Student: What is the target, and where does the binder sit?

Tutor: It is the PH domain of human pleckstrin homology domain-containing family H member 1. The site spans several strands and their neighbouring loops, which our 63-residue minibinder meets with two helices and a long tail loop.

Student: Here is the target sequence: KPTVKGWLTKVKHGHSKVVWCALVGKIFYYYRSHEDKRPLGCLPVRDAHIEEVDRSCDSDEDYEAGGTRRLLSSHCTLVIHPTEHSPTYLLIGTKHEKDTWLYHLTVAAG

And here is the starting binder, our first baseline: GLSVDQELKRLEADYARADARAAAAGDEDLMRRHLKAYVRAERRILRRHGLRSETENFEDDDD

The two are predicted to dock like this:
Amino acid sequence: KPTVKGWLTKVKHGHSKVVWCALVGKIFYYYRSHEDKRPLGCLPVRDAHIEEVDRSCDSDEDYEAGGTRRLLSSHCTLVIHPTEHSPTYLLIGTKHEKDTWLYHLTVAAG
Amino acid sequence: GLSVDQELKRLEADYARADARAAAAGDEDLMRRHLKAYVRAERRILRRHGLRSETENFEDDDD
């Protein structure tokens, strides 16, 4: 039974996708649909580092570089840094949802 | 006009209301559609202001 679940935007290796996520014990699962029984993948979060990313201040200062402006996003962002894997970025639609995921991921990480 | 920050805050508020209504109805498919719409709208706002989003390479797997 998942501790927390819902739709998130997962970003990894420069690709992003809306996925159904569920944290079960110490494993973060992500699915194409909430009705699928087989996940697209999973990520063990034991001993992972979970951090928030504040992008608003940096975006203002980088706003005018070159002809392409730096990323500015309204999404609340969490980064999962597992011990044996590259980081996974989770973009979360509201601050409340972000706080909920942050709490449960941090507890699961240990 | 509105600043990019003001437009994004308005978008987030609209999304939060839509998401809350869909959640109250237990409609997971609608919640998914609302989040996808939010991602698309954010990209549109950022592009209009000459900015790029973290979801620029957004994969819409609608089958």

Tutor: The structures and binding effects we discuss may be plausible, but they are all computed, not measured.

Student: How does tyrosine in place of Glu28, in the binder's second helix, fare?

Tutor: It scores far above the start and becomes the baseline. Both residues make a backbone hydrogen bond to target Trp7 and lie against Trp20 and His34. A ring probably suits those aromatic neighbours better than a carboxylate does.

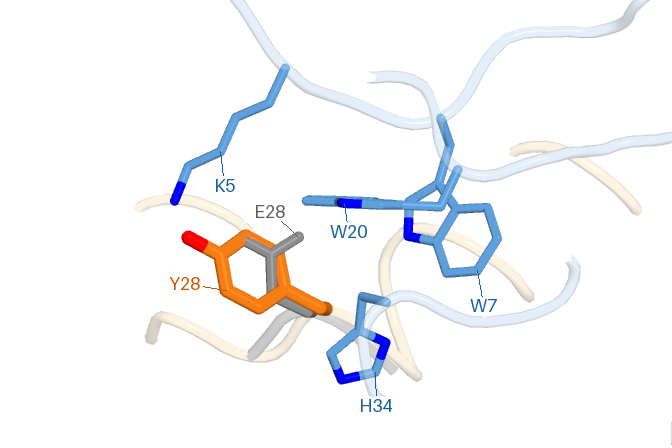
Tyrosine (orange) in place of binder Glu28 (gray), with target Trp7, Trp20 and His34 (blue). These views use one predicted model apiece and draw its polar contacts as dashes; the discussion ignores those that don't recur across predictions.

Student: And glutamate in place of Arg32, one turn along?

Tutor: That variant scores far below the baseline. Arginine rests against target Trp7, whereas with glutamate the binder cannot be placed reliably. A negative charge may be a poor partner for the indole ring.

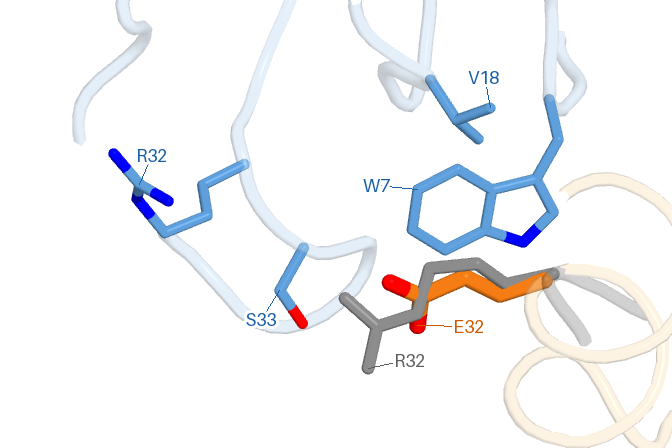
Glutamate in place of binder Arg32, with target Trp7, Val18, Arg32 and Ser33.

Student: What about asparagine in place of Leu35, on the same helix?

Tutor: It also scores far below. Leucine nestles among target Trp7, Leu8 and Val18, and asparagine leaves the binding arrangement uncertain. This greasy patch seems to need a nonpolar side chain.

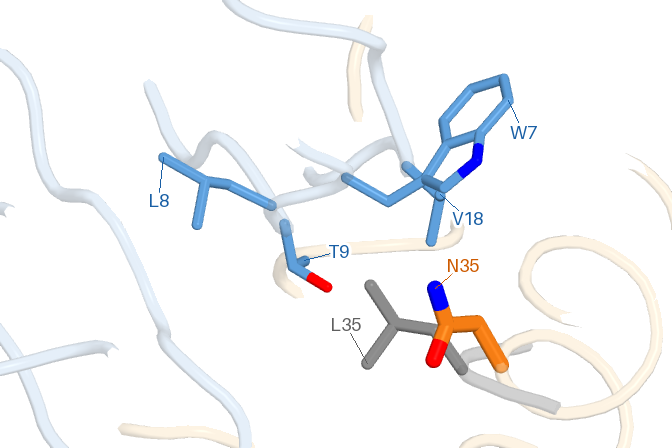
Asparagine in place of binder Leu35, laid onto the earlier pose, with target Trp7, Leu8 and Val18.

Student: In the tail, what does glutamate in place of Phe58 do?

Tutor: It scores about level, so phenylalanine stays. The ring covers target Ser16, Lys17 and Val18, while glutamate only grazes Ser16. Those contacts apparently contribute little.

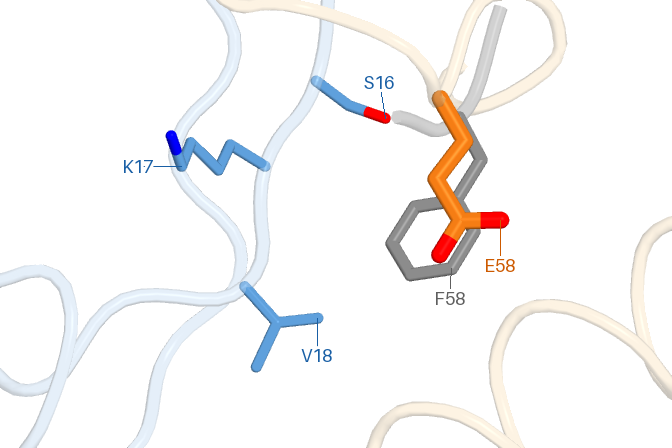
Glutamate in place of binder Phe58, with target Ser16, Lys17 and Val18.

Student: And tyrosine in place of Asn57, next door?

Tutor: Again roughly even, and it is not kept. A hydrogen bond to the backbone of target Gly14 gives way to contact with His15. The backbone pairing with target Ser16 survives, which may explain the tolerance.

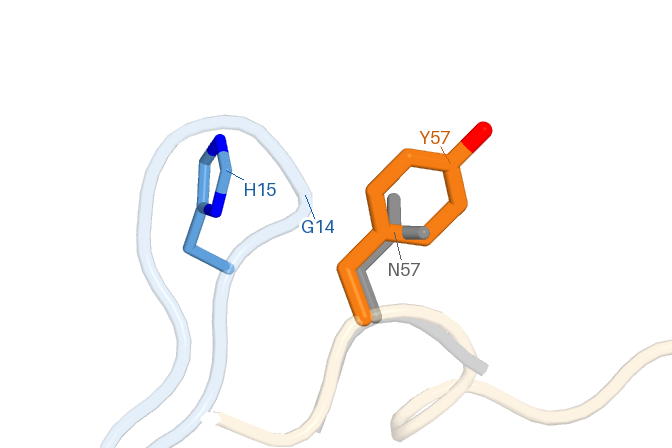
Tyrosine in place of binder Asn57, with target Gly14 and His15.

Student: Back on the second helix, how about alanine in place of Met31?

Tutor: Alanine scores below the baseline. Either residue merely brushes target Trp7, but binder Tyr38 loses contact with target Gly93, and binder Glu42 loses a hydrogen bond to target His75. Methionine may help seat the helix.

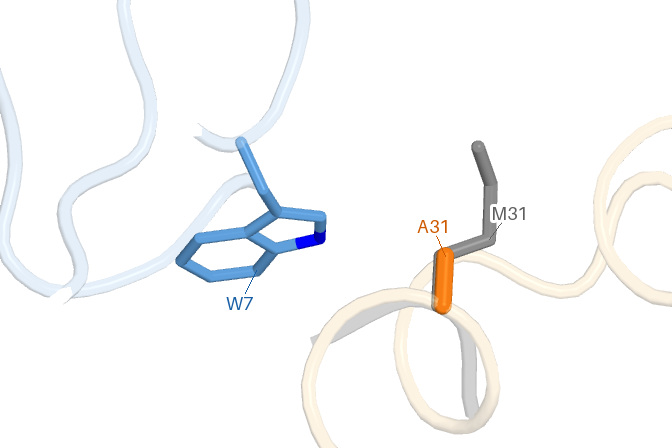
Alanine in place of binder Met31, with target Trp7.

Student: What happens with leucine in place of Glu54, in the tail?

Tutor: This scores above the baseline and is carried forward with Tyr28. Glutamate hardly reaches target Leu91, while leucine settles against both Leu71 and Leu91, plausibly a better hydrophobic match. Other tail residues gain contacts with target Leu72, Ser16 and Lys17.

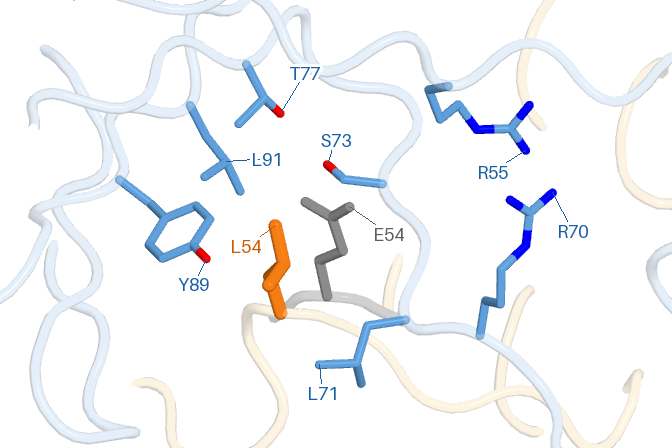
Leucine in place of binder Glu54, with target Arg55, Leu71, Ser73 and Leu91.

Student: Suppose the second helix has tyrosine in place of Arg32?

Tutor: Then it scores below the baseline. Tyrosine still meets target Trp7 and adds Val18, but binder Asn57 loses a backbone hydrogen bond to target Ser16. Taken with glutamate's result, this suggests that a positive charge suits the position.

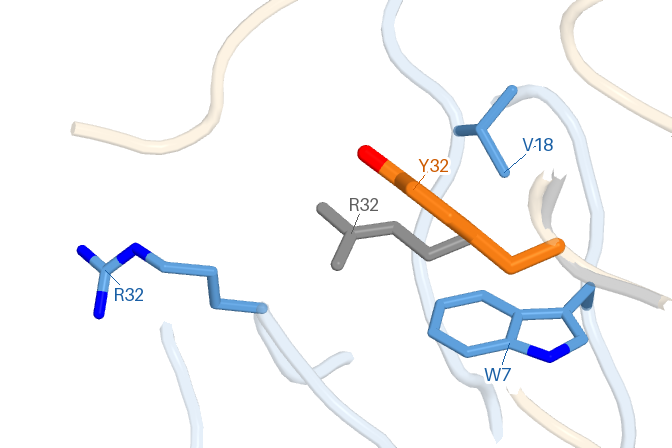
Tyrosine in place of binder Arg32, with target Trp7, Val18 and Arg32.

Student: And tryptophan in place of Met31, beside it?

Tutor: That scores far below. Methionine skims target Trp7, but tryptophan yields no dependable complex, perhaps because it is too bulky. With alanine also falling short, a medium-sized, flexible side chain seems preferable.

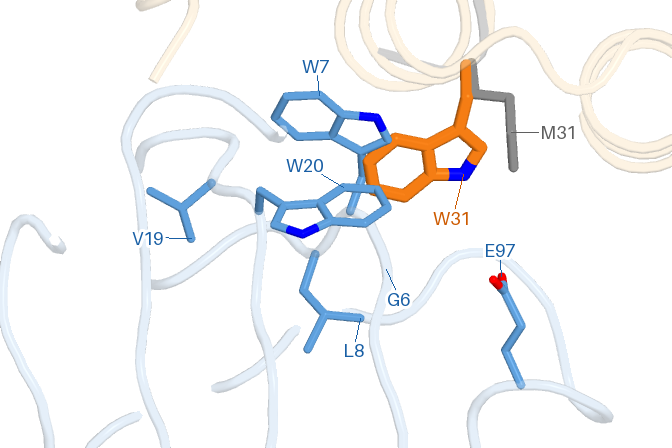
Tryptophan in place of binder Met31, laid onto the earlier pose, with target Trp7, Leu8 and Trp20.

Student: On the first helix, what about arginine in place of Asp5?

Tutor: Arginine scores far above the baseline and joins Tyr28 and Leu54 in the new one. Aspartate scarcely meets target Cys57, whereas arginine lies against Asp58 and forms a salt bridge with it. Complementary charge is the likely benefit. Binder Arg52 and Leu54 also gain contacts with target Leu71 and Ser73, respectively.

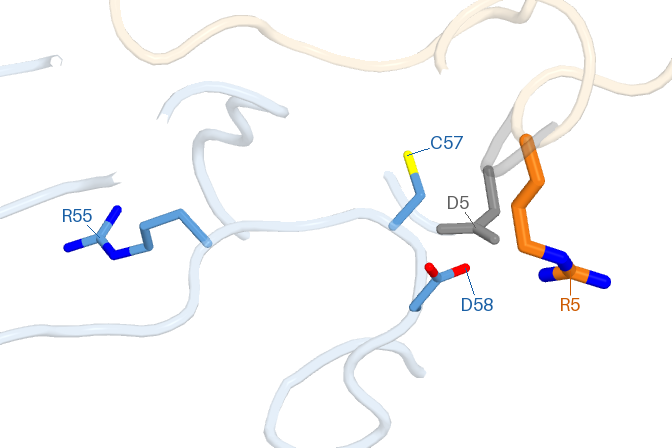
Arginine in place of binder Asp5, with target Arg55, Cys57 and Asp58.

Student: How does the tail take isoleucine in place of Leu51?

Tutor: The variant scores below the baseline. Leucine touches target Tyr63 and Leu72, while isoleucine finds no lasting partner, and binder Arg52 loses its hold on target Leu71 and Leu72. Branching nearer the backbone may distort this stretch.

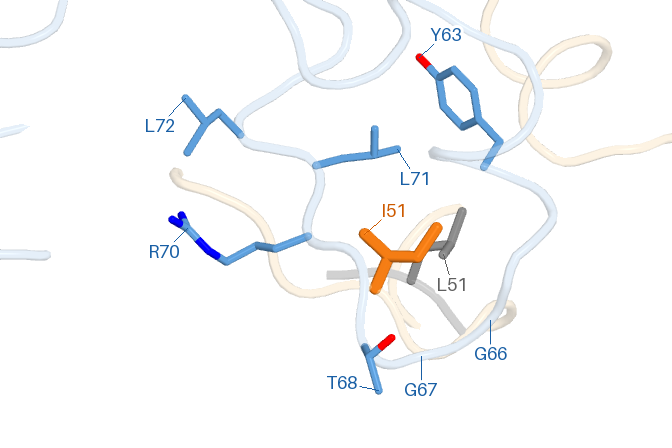
Isoleucine in place of binder Leu51, with target Tyr63, Leu71 and Leu72.

Student: What about phenylalanine in place of Tyr38, in the second helix?

Tutor: It scores below as well. The ring stays against target His75 and Gly93, but without the hydroxyl it cannot hydrogen bond to Ser74. That loss, with some lost tail contacts, apparently outweighs gains elsewhere.

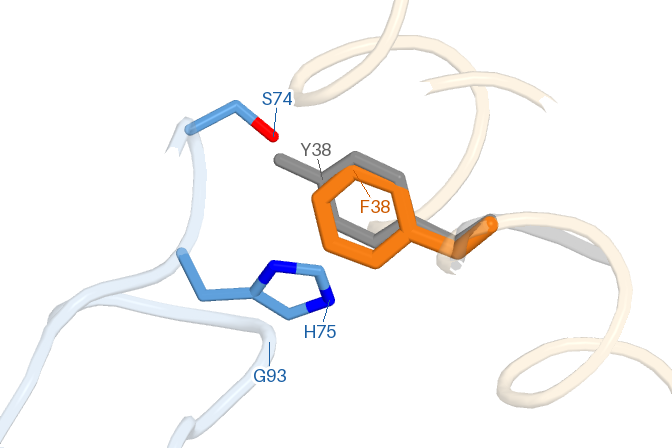
Phenylalanine in place of binder Tyr38, with target Ser74, His75 and Gly93.

Student: And tyrosine in place of Glu59, in the tail?

Tutor: Tyrosine scores below the baseline. It keeps the backbone pairing with target Ser16 and adds a hydrogen bond to His15, but gives up the salt bridge to Lys17. The charge pair seems to be worth more.

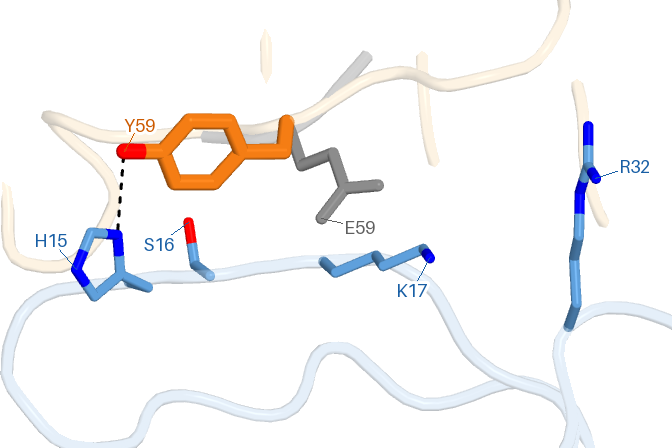
Tyrosine in place of binder Glu59, with target His15, Ser16 and Lys17.

Student: What does asparagine in place of Tyr28 do in the second helix?

Tutor: It scores far below, although it keeps the same target partners, Trp7, Trp20 and His34. Binder Leu54 also loses contact with target Leu72 and Ser73. Like glutamate, asparagine probably cannot match the ring's broad packing surface.

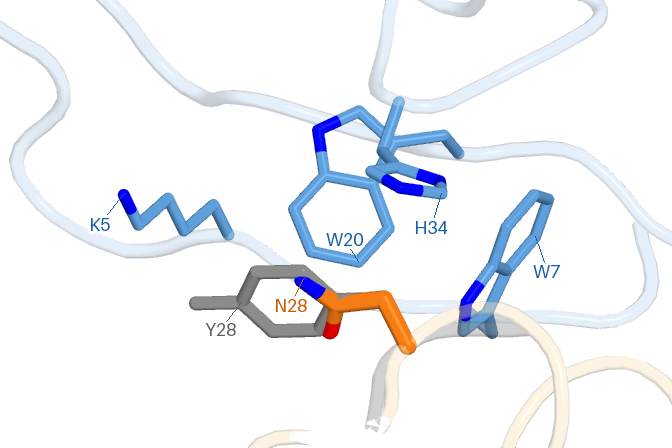
Asparagine in place of binder Tyr28, with target Trp7, Trp20 and His34.

Student: How about tryptophan in place of Arg52, in the tail?

Tutor: That change scores below the baseline. Arginine leans on target Leu71 and pairs backbones with Leu72, while tryptophan makes only glancing contact there. Binder Leu54 loses its own backbone bond to that Leu72, so the bulky ring may displace the loop.

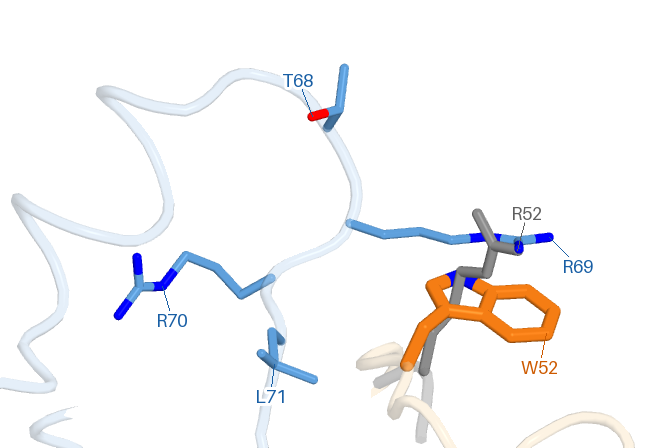
Tryptophan in place of binder Arg52, with target Thr68, Arg69, Arg70 and Leu71.

Student: And serine in place of Val4, on the first helix?

Tutor: Serine scores below the baseline. Valine only brushes target Cys57, while serine meets Tyr63, and binder Glu12 gains a salt bridge to target Arg55. The contacts do not explain this result.

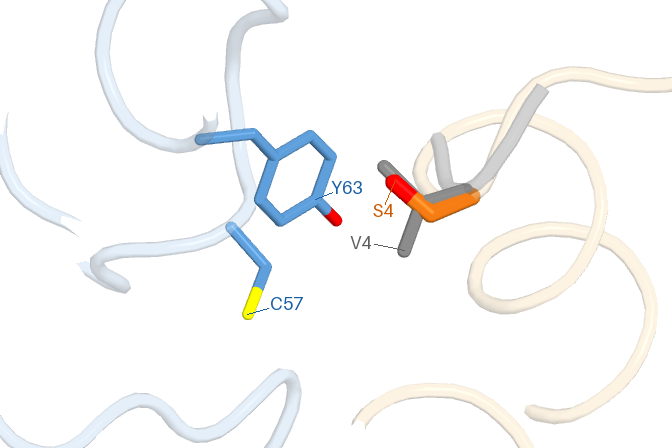
Serine in place of binder Val4, with target Cys57 and Tyr63.

Student: What if the tail has glycine in place of Arg52?

Tutor: It scores far below. Glycine keeps neither of arginine's contacts with target Leu71 and Leu72, and binder Leu51 and Leu54 also let go of Leu72. Added flexibility probably loosens the segment, so arginine seems to support a shape that neither replacement preserves.

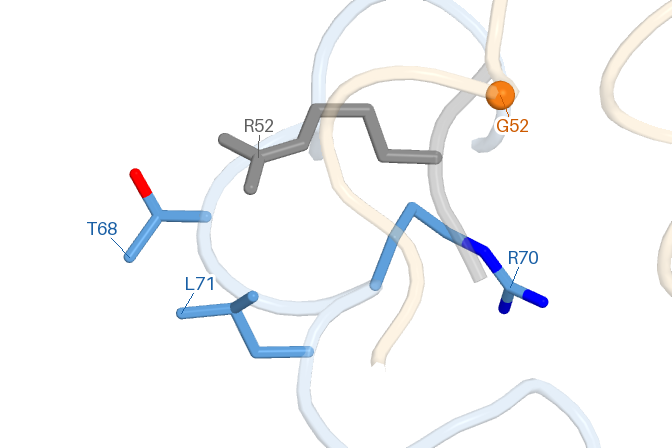
Glycine in place of binder Arg52, with target Thr68, Arg70 and Leu71.

Student: Which variant is best overall?

Tutor: The one carrying Arg5, Tyr28 and Leu54, which scores far above the start and has a confidently predicted interface: GLSVRQELKRLEADYARADARAAAAGDYDLMRRHLKAYVRAERRILRRHGLRSLTENFEDDDD

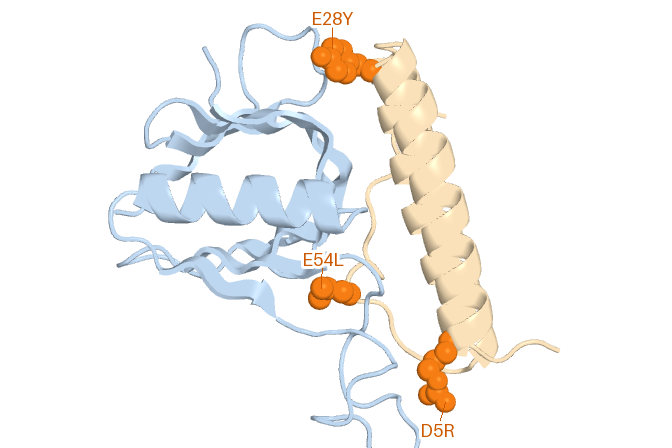
The final complex, with the target pale blue, the binder pale orange and the changed side chains Arg5, Tyr28 and Leu54 as orange spheres.

Student: So what does this target want from a binder?

Tutor: On the helices, the predictions favor an aromatic ring at binder position 28 against target Trp20 and His34, and leucine at 35 against target Trp7, Leu8 and Val18. They favor arginine at 5 for target Asp58, arginine at 32 beside target Trp7, methionine at 31, and tyrosine at 38 with its hydroxyl reaching target Ser74.

In the tail, they favor leucines at 51 and 54 and arginine at 52, holding the loop along target Leu71 and Leu72, plus glutamate at 59 for target Lys17. Binder positions 57 and 58 tolerate the changes tried.

They disfavor small polar residues at 28 or 35, an acid at 5 or 32, much more or less bulk at 31, and changes at 51 or 52 that disturb the tail's backbone pairing with the target.